What a bacterial carrier domain asks of a nanobody: mutations to predict, one step at a time

The target is a carrier domain-containing protein from Bacteria.

Target sequence: MGHAGRVRATFLDLVQTSDAAPPPDPFVRDIVDILRRVSRLPIEPTLDSELLADLGFDSLQVLELVGEIEDHFKITVPPNDLARVRTVAQVAAEVRALVATPERRA

Starting nanobody, the first template, numbered sequentially from its first residue: QVQLVESGGGPVEAGGSLRLSCAASGRTFNLNIMAWFRQAPGKEREFLSVLILVFNDTSIADSVKGRFTMSRDPAKITVYLQMNGLKPEDTAVYYCAAHSGYKFRSPDDPSEYDDWGQGTQVTVSS

Predicted structure:
């Protein structure tokens, strides 16, 4: 696994579908913790889970989730980024990209 | 700050229809939520409808459900309130409100909104 492919290996490492799964990615673990706090229902998020269709989030909960993510990761999330993300994996990828971009840190 | 300009108010007969518009301008880069409220003389502001811009997702207050609908222009930051079956009790000043950022919990709470329009008068005669 080269450095360019490390993000994908991290997502595979955090999928809880394997008995021998490696330690969770702290980004994904923290995002899942935030998802559980914002959800009004008990949820079991996986990387492929869609926020609206699978996890039952409504649009206001998505905004609340983004606000909690901004506070936790110390970033600013552009509203246009919300149109591009549907799954937990996509949320994690977006957060990782924003954290790596100095002008987007809060 | 976001500037909001309402239009489309005026006199209308009971049973009639009006469409209100609210155009947003200024620092709209993180404008996420727009809403309609109204205030009749001597009463508190009443929540009518909210739209979450990025999702084009709306919610409408029970008191006007089935008569009022909220929508947006797909190309610009302008929202509409279509009001059908108007009644004299709908007479009020109608306000557009906006929230920027992500810290938003209660659409029906006027204190949640950062920016407000000047209002447009709707007067429904019997």

Everything said here about structure and binding is computed, not measured at the bench.

Step 1. Three mutations arrive together: alanine in place of Asn32, tyrosine in place of Phe104 and threonine in place of Arg105. In the template, Asn32 (CDR1) only grazes the target's Leu63 and Pro79. Phe104 (CDR3) lies against the target's Leu60, and Arg105 beside it has no lasting contact. What does the trio do to binding?

Prediction: the variant ranks far worse, and the template stays. Ala32 touches nothing steadily, nor does Thr105, while Tyr104 keeps Leu60 and adds the target's Leu63. The contacts alone don't account for so large a drop. One possibility is that tyrosine's added hydroxyl is unwelcome among leucines, but the three mutations cannot be separated.

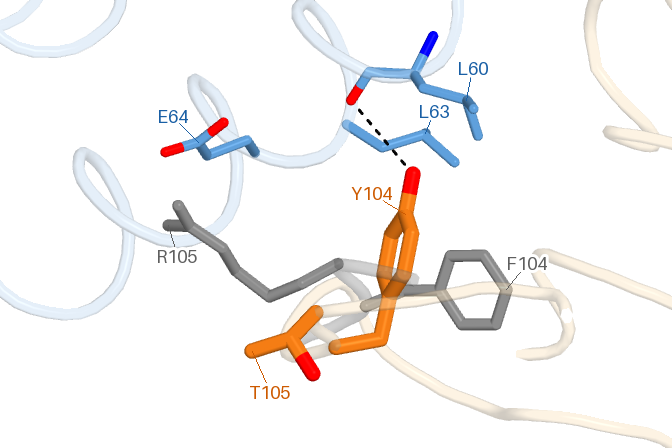
Close-up of tyrosine in place of Phe104 and threonine in place of Arg105, with the target's Leu60, Leu63 and Glu64; the old side chains are gray, the new ones orange and the target's residues blue. Only one of the repeated predictions is pictured each time, with dashes for its possible hydrogen bonds; the description keeps to bonds found in a majority of the models.

Step 2. Now aspartate replaces Asn32 and threonine replaces Ile52. Asn32 still makes only its slight contact with the target's Leu63 and Pro79. Ile52, in CDR2, is busier, packing against the target's Ser59, Leu60 and Leu63. Does the more polar pair help or hurt?

Prediction: the pair is a poorer predicted binder, so the template is unchanged. Asp32 now rests on Leu63, and Thr52 gains a hydrogen bond to Ser59 but gives up Leu63. Elsewhere, the binder's Lys103 reaches Gly67 and its Arg105 reaches Glu64. A likely reason is that a charged and a polar side chain suit the oily Leu63 poorly, though neither mutation is tested alone.

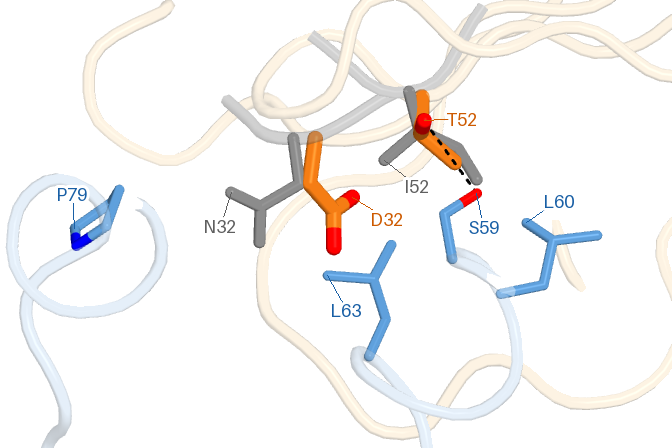
Close-up of threonine in place of Ile52 and aspartate in place of Asn32, with the target's Ser59, Leu60, Leu63 and Pro79.

Step 3. The mutations are leucine in place of Phe55 and threonine in place of Tyr102. Phe55 (CDR2) covers the target's Ser59 and Val62. Tyr102 (CDR3) packs against six target residues, Leu63, Val66, Gly67, Glu70, Val77 and Leu82, and its side chain hydrogen-bonds to the backbone of Val77. Can smaller side chains do these jobs?

Prediction: binding is predicted to weaken, and the template carries on as before. Leu55 keeps its two contacts and adds the target's Leu52. Thr102 holds only Leu63, Val66 and Gly67, and its hydrogen bond is gone. The binder's Asn32 gains Leu63, while Ile52 loses Leu63 and Val54 loses Leu82. Threonine is probably too small to fill tyrosine's place, but the leucine may share the blame.

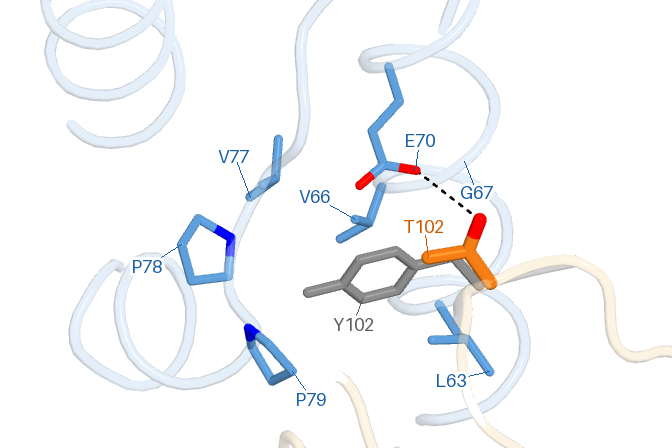
Close-up of threonine in place of Tyr102, with the target's Leu63, Val66, Gly67, Glu70, Val77, Pro78 and Pro79.

Step 4. Here a single mutation puts arginine in place of Phe55, the CDR2 residue that lies on the target's Ser59 and Val62. What happens when a long, positively charged side chain takes over from an aromatic ring?

Prediction: the effect is strongly negative, and the template stays. Arg55 hydrogen-bonds to the backbone of the target's Val85 but no longer packs on Ser59 or Val62. The new hydrogen bond apparently does not repay the lost greasy contact. Because the mutation stands alone, the predicted loss belongs to it.

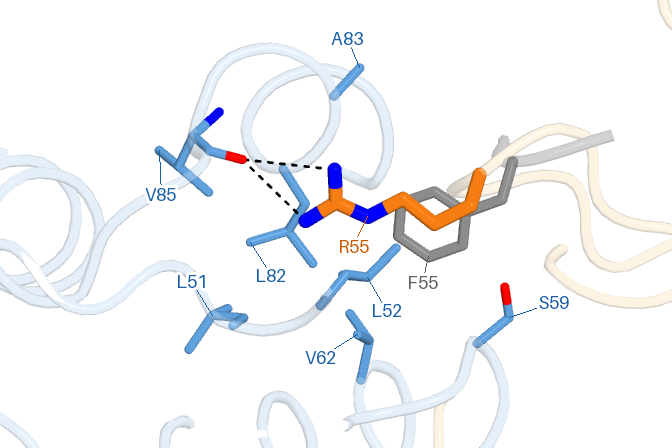
Close-up of arginine in place of Phe55, with the target's Leu51, Leu52, Ser59, Val62, Leu82, Ala83 and Val85.

Step 5. Serine replaces Arg105 in CDR3. The arginine has no steady contact with the target. Does trading its charge and length for a small polar side chain matter?

Prediction: the variant ranks about level with the template, which is kept. Ser105 makes no steady contact either. The simplest reading is that a side chain the target hardly meets can change without much consequence.

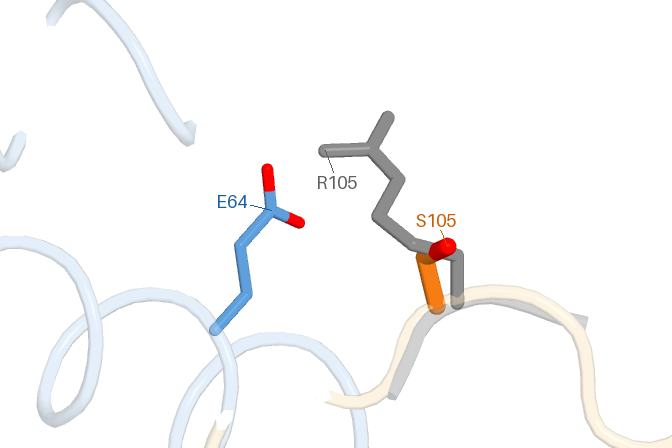
Close-up of serine in place of Arg105, with the target's Glu64.

Step 6. Leucine takes the place of Asn32, the CDR1 residue with a light touch on the target's Leu63 and Pro79. Which suits this spot, the polar amide or a greasy side chain of similar size?

Prediction: the leucine variant ranks better and becomes the new template. Leu32 packs firmly against Pro79. The probable reason is that a greasy side chain beside proline and leucine gains from contact where asparagine has little to offer. This mutation is made alone, so the predicted gain is its own.

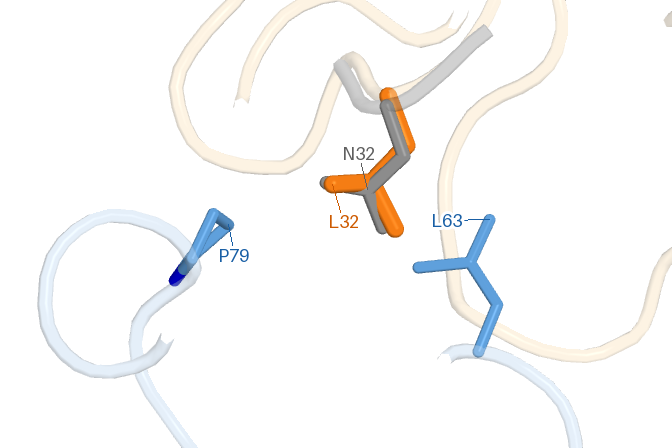
Close-up of leucine in place of Asn32, with the target's Leu63 and Pro79.

Step 7. With Leu32 in the template, threonine now replaces Asp57 and tryptophan replaces Tyr102. Asp57 (CDR2) hydrogen-bonds to the target's Ser59 and packs on it. Tyr102 still has its six packing partners and its hydrogen bond to the backbone of Val77. Does a bigger aromatic at 102 make up for a change at 57?

Prediction: the pair ranks far worse, and the Leu32 template stays. Trp102 keeps most of tyrosine's contacts, including the Val77 backbone bond, and adds Pro79 and a hydrogen bond to Glu70, but loses Gly67. Thr57 only brushes Ser59. The binder's Lys103 gains Gly67 and a salt bridge with Glu68, Phe104 gains Leu63, and Val54 loses Leu82. The lost hydrogen bond at 57 may contribute, but the pair hides each mutation's share.

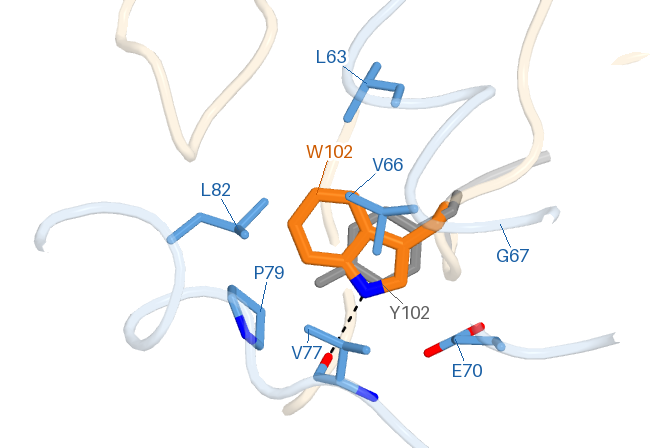
Close-up of tryptophan in place of Tyr102, with the target's Leu63, Val66, Gly67, Glu70, Val77, Pro79 and Leu82.

Step 8. Three neighbours in CDR3 change at once: phenylalanine in place of Tyr102, arginine in place of Lys103 and tyrosine in place of Phe104. Tyr102 has the contacts already described, Lys103 forms a salt bridge with the target's Asp71, and Phe104 packs on Leu60. Each swap looks conservative. Is the result?

Prediction: the trio is a much poorer predicted binder, so the template does not move. Phe102 keeps most of the packing and adds Pro79, but loses Gly67 and the hydrogen bond to Val77. Arg103 scarcely touches Asp71, and Tyr104 still packs on Leu60. The binder's Pro107 loses its own contact with Leu60. The missing hydrogen bond and salt bridge are plausible causes, though they cannot be weighed separately.

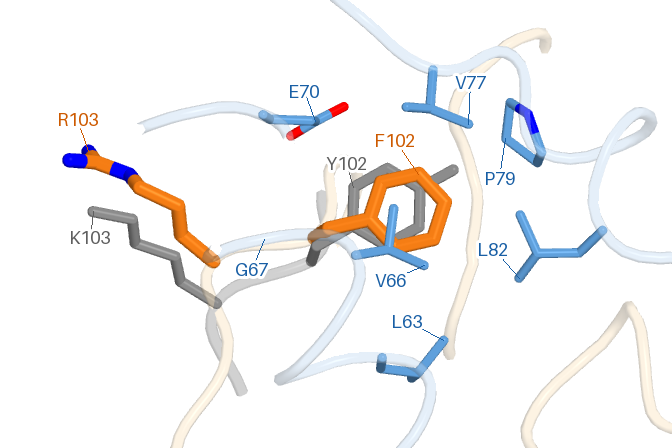
Close-up of phenylalanine in place of Tyr102 and arginine in place of Lys103, with the target's Leu63, Val66, Gly67, Glu70, Val77, Pro79 and Leu82.

Step 9. The mutations are tryptophan in place of Phe29, aspartate in place of Ile52 and lysine in place of Tyr102. Phe29 (CDR1) just reaches the target's Pro79. Ile52 packs on Ser59, Leu60 and Leu63, and Tyr102 has its broad set of contacts. How does the interface take two new charges and a larger ring?

Prediction: binding is predicted to weaken greatly, and the template remains. The model cannot place this variant on the target with any confidence, so there are no new contacts to read. Putting charges where greasy and aromatic side chains sat is a likely cause, but no single mutation can be held responsible.

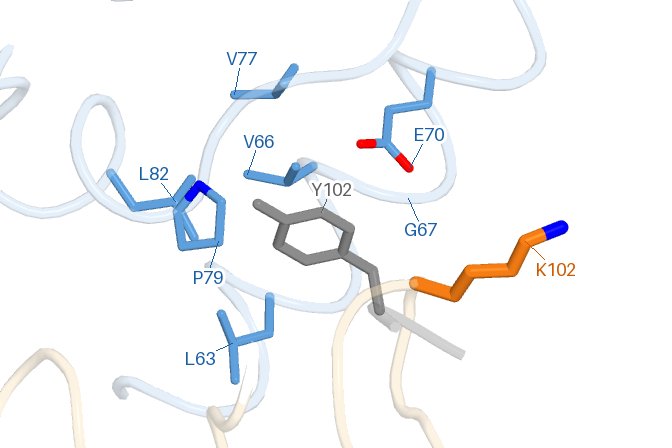
Close-up of lysine in place of Tyr102, with the target's Leu63, Val66, Gly67, Glu70, Val77, Pro79 and Leu82.

Step 10. Isoleucine replaces Pro107, a CDR3 residue that packs against the target's Leu60. Is proline itself needed here?

Prediction: there is next to no change in rank, and the template is retained. Ile107 still packs on Leu60, and the binder's Phe104 adds Leu63. One greasy side chain seems able to stand in for the other.

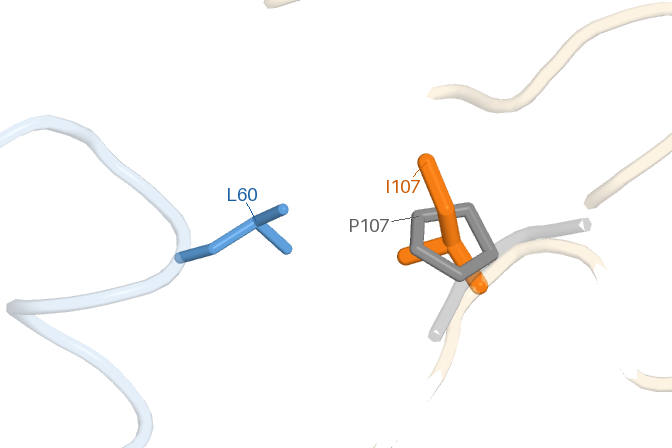
Close-up of isoleucine in place of Pro107, with the target's Leu60.

Step 11. Tryptophan again replaces Tyr102, this time with histidine in place of Lys103. The tyrosine has its six packing partners and its bond to the Val77 backbone, and the lysine its salt bridge with the target's Asp71. What does this pairing do?

Prediction: the variant ranks worse, and the template holds. Yet the contacts look rich. Trp102 gains Pro79 and a hydrogen bond to Glu70, losing only Gly67. His103 hydrogen-bonds to Glu64, Asp71 and the backbone of Gly67, and packs on Glu64, Gly67 and Glu68. The binder's Phe55 also gains Leu63. The contact list does not explain the loss; histidine's weaker positive charge beside acidic residues may be part of it.

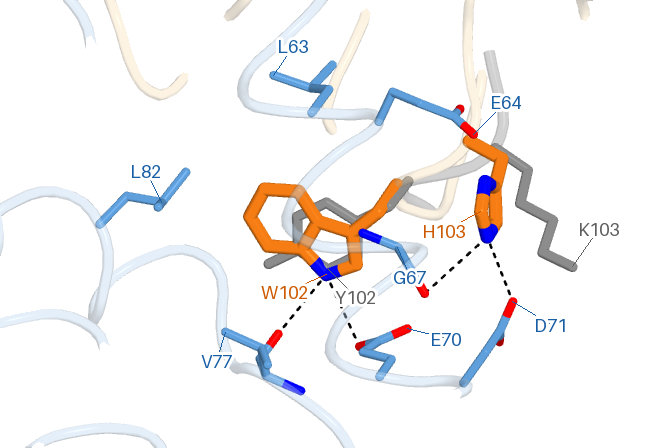
Close-up of tryptophan in place of Tyr102 and histidine in place of Lys103, with the target's Leu63, Glu64, Gly67, Glu70, Asp71, Val77 and Leu82.

Step 12. Two aromatics come in: phenylalanine in place of Asn30 and tyrosine in place of Ile52. Asn30 (CDR1) barely meets the target's Pro79, while Ile52 packs on Ser59, Leu60 and Leu63. Do the rings fit?

Prediction: the effect is positive, and this variant becomes the template. Phe30 packs on Thr76 and Pro79, and Tyr52 keeps all three of isoleucine's partners. Around them, the binder's Phe29 and Val54 gain Pro79 and Phe55 gains Leu63, while Pro107 lets go of Leu60. Larger aromatic surfaces against greasy residues probably help, but the credit is shared.

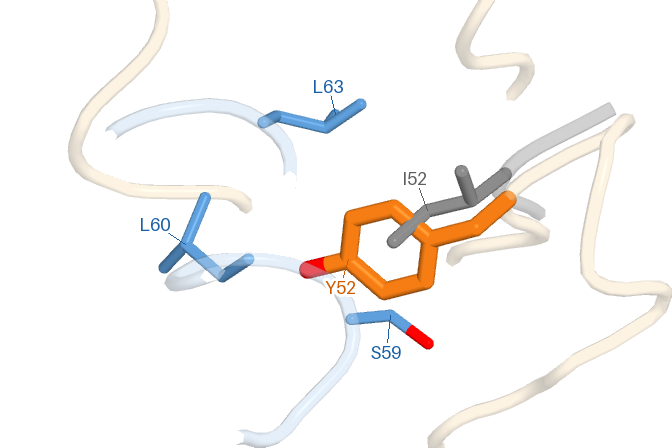
Close-up of tyrosine in place of Ile52, with the target's Ser59, Leu60 and Leu63.

Step 13. On the new template, leucine replaces Ile33 and histidine replaces Asp57. Ile33 (CDR1) packs on the target's Leu63, and Asp57 both packs on Ser59 and hydrogen-bonds to it. Are these places forgiving?

Prediction: the pair is a poorer predicted binder, and the template stands. Leu33 and His57 each barely touch their old partners, and the hydrogen bond to Ser59 is lost. The binder's Leu32 gains Leu63, but Phe29 loses Pro79. Weaker contact at both positions fits the result without showing which matters more.

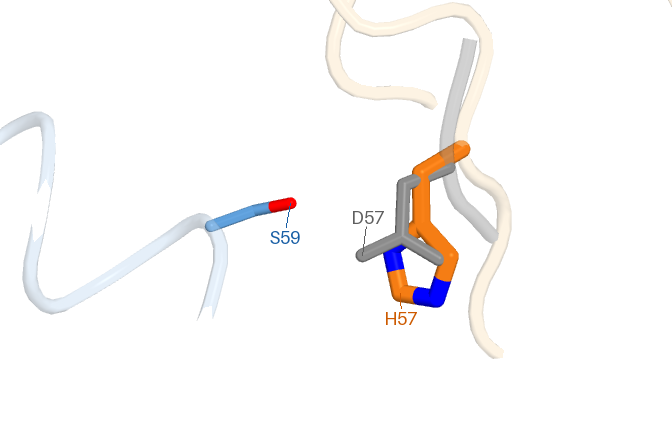
Close-up of histidine in place of Asp57, with the target's Ser59.

Step 14. Tryptophan replaces Phe104, the CDR3 ring that packs on the target's Leu60. Is a larger aromatic as good as phenylalanine?

Prediction: this variant ranks far worse, leaving the template in place. Trp104 still packs on Leu60, the binder's Leu32 gains Leu63, and Phe29 loses Pro79. These contacts explain little of the drop. Perhaps tryptophan is simply too bulky for the space, and here no other mutation shares the blame.

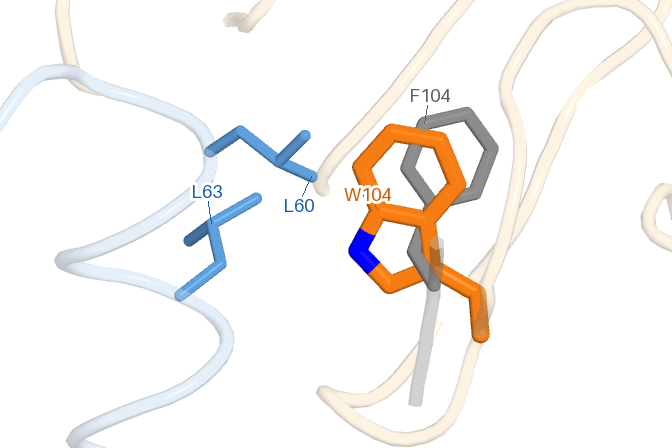
Close-up of tryptophan in place of Phe104, with the target's Leu60 and Leu63.

Step 15. Aspartate replaces Tyr102. In the current template the tyrosine packs on the target's Leu63, Val66, Glu70, Val77 and Leu82, and its side chain hydrogen-bonds to the Val77 backbone. What does a small acid do in its place?

Prediction: the effect is negative and large, so the template stays. No trustworthy placement of the binder emerges, and so no new contacts can be described. A negative charge among greasy residues and near the target's Glu70 is a likely reason.

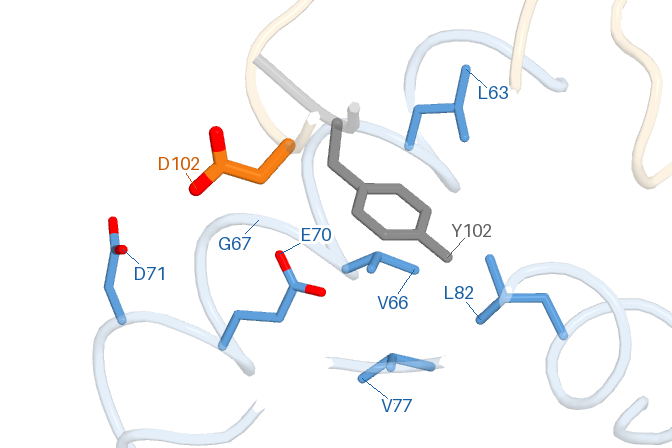
Close-up of aspartate in place of Tyr102, with the target's Leu63, Val66, Gly67, Glu70, Asp71, Val77 and Leu82.

Step 16. Leucine now replaces Tyr102, whose contacts are those of the previous step. This side chain is greasy, like much of what surrounds it. Is that enough?

Prediction: binding is again predicted to weaken severely, and the template is kept. The binder's position on the target becomes uncertain here too. Leucine lacks both the aromatic ring and any means of hydrogen-bonding to Val77, which may be why greasiness alone does not serve.

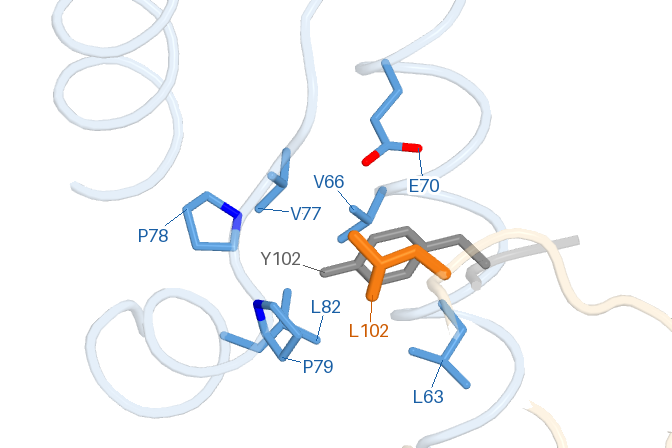
Close-up of leucine in place of Tyr102, with the target's Leu63, Val66, Glu70, Val77, Pro78, Pro79 and Leu82.

Step 17. Three mutations come together: alanine in place of Phe29, leucine in place of Val54 and tyrosine in place of Phe55. Phe29 packs on the target's Pro78 and Pro79, Val54 on Pro79 and Leu82, and Phe55 on Ser59, Val62, Leu63 and Leu82. Does the exchange pay?

Prediction: the trio ranks better and becomes the template. Ala29 barely touches Pro79, Leu54 holds Leu82, and Tyr55 packs on Leu52, Ser59 and Val62. The binder's Phe30 gains Pro78 and Leu32 gains Leu63, while Asp57 no longer packs on Ser59. Neighbouring side chains may make up for the lost phenylalanine, but which mutation brings the gain is unknown.

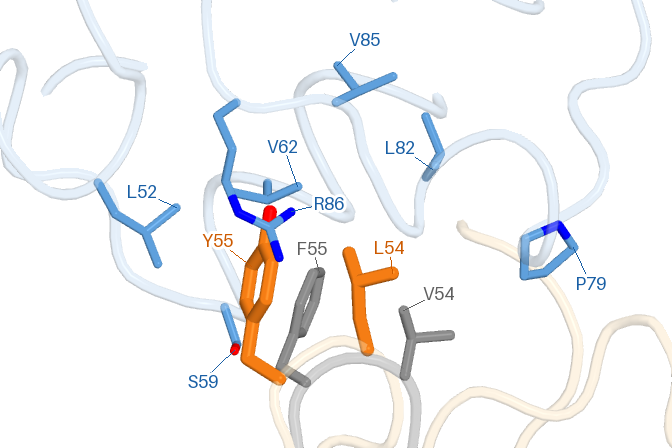
Close-up of tyrosine in place of Phe55 and leucine in place of Val54, with the target's Leu52, Ser59, Val62, Pro79, Leu82, Val85 and Arg86.

Step 18. Isoleucine replaces Leu32, serine replaces Tyr52 and aspartate replaces Leu54. Leu32 packs on the target's Leu63 and Pro79, Tyr52 on Ser59, Leu60 and Leu63, and Leu54 on Leu82. How much of this greasy surface can be spared?

Prediction: the variant ranks far worse, and the template is unchanged. The model loses its confident placement, leaving no contacts to compare. Swapping an aromatic for serine and a leucine for a charged residue probably strips away too much greasy contact, though the three effects stay entangled.

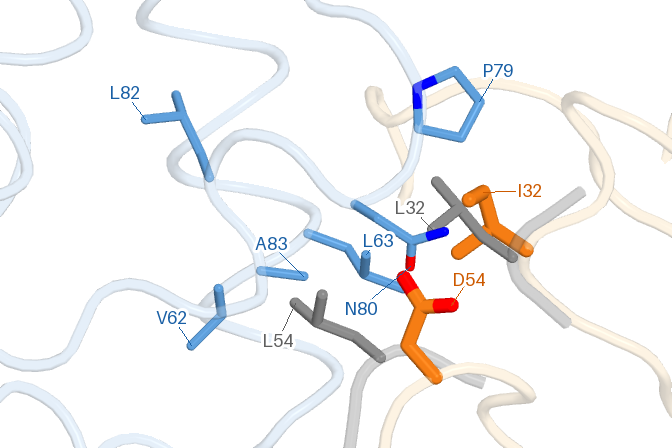
Close-up of aspartate in place of Leu54 and isoleucine in place of Leu32, with the target's Val62, Leu63, Pro79, Asn80, Leu82 and Ala83.

Step 19. Tryptophan replaces Leu54, and serine replaces Arg105. Leu54 packs on the target's Leu82, and Arg105 now just touches Leu60. Does a much larger ring at 54 find more to hold?

Prediction: it does find more, yet the pair is a far poorer predicted binder, and the template stays. Trp54 packs on Ser59, Val62, Leu63 and Leu82, and the binder's Phe104 gains Leu63. Ser105 touches Leu60 as lightly as arginine did, but Lys103 loses its salt bridge with Asp71. The bulk of tryptophan may disturb that neighbouring contact. Serine at 105 made little difference alone in an earlier template, which points suspicion, not proof, at position 54.

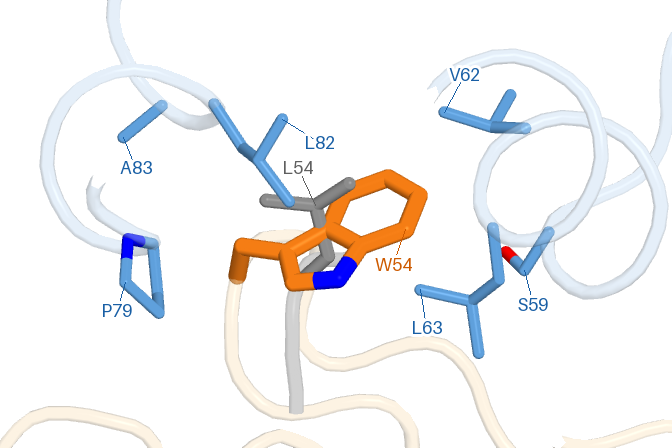
Close-up of tryptophan in place of Leu54, with the target's Ser59, Val62, Leu63, Pro79, Leu82 and Ala83.

The best-ranked design is therefore the template from step 17, which ranks far better than the starting nanobody. It carries Ala29, Phe30, Leu32, Tyr52, Leu54 and Tyr55.

Best-ranked design: QVQLVESGGGPVEAGGSLRLSCAASGRTAFLLIMAWFRQAPGKEREFLSVLYLLYNDTSIADSVKGRFTMSRDPAKITVYLQMNGLKPEDTAVYYCAAHSGYKFRSPDDPSEYDDWGQGTQVTVSS

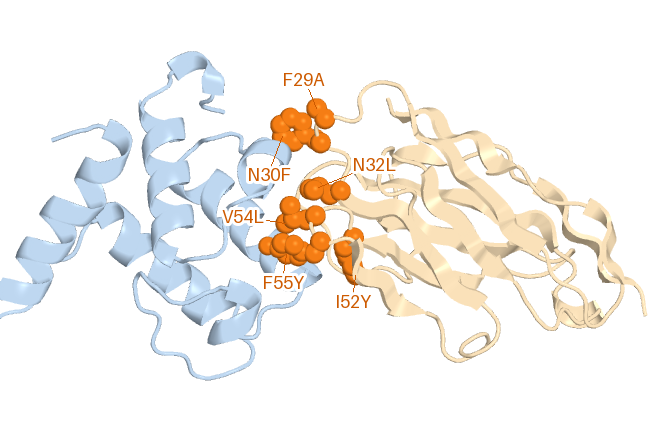
The whole final complex, with the target in pale blue, the binder in pale orange and the side chains that differ from the start as orange spheres.

What does this target want from a binder? The predictions favor a mostly greasy, aromatic surface with a few well-placed polar contacts. Position 102 is the clearest case: tyrosine packs widely and bonds to the Val77 backbone, and every replacement tried loses. Aspartate and leucine do so alone; threonine, tryptophan, phenylalanine and lysine do so in company. At 104, phenylalanine against Leu60 is favored. Tryptophan fails alone, and tyrosine appears only in losing groups.

In CDR1, leucine at 32 is a gain in its own right, facing Leu63 and Pro79. Phenylalanine at 30 and tyrosine at 52 improve the ranking together, so their shares are unknown. The same doubt covers leucine at 54 and tyrosine at 55, which arrive with alanine at 29. At 55 an aromatic looks wise, since arginine alone is strongly disfavored.

The polar contacts worth keeping are Asp57 with Ser59 and Lys103 with Asp71. Changes at either place always accompany a loss, though never in isolation. Ile33 on Leu63 also seems best left alone, with the same caution. Positions 105 and 107 look tolerant, as serine and isoleucine there barely shift the ranking when made alone.

What to avoid, then, is charge set against the greasy patch, small side chains where tyrosine 102 sits, and the assumption that more contacts mean a better design. Tryptophan adds contacts at 54 and at 102, yet every variant carrying it ranks lower.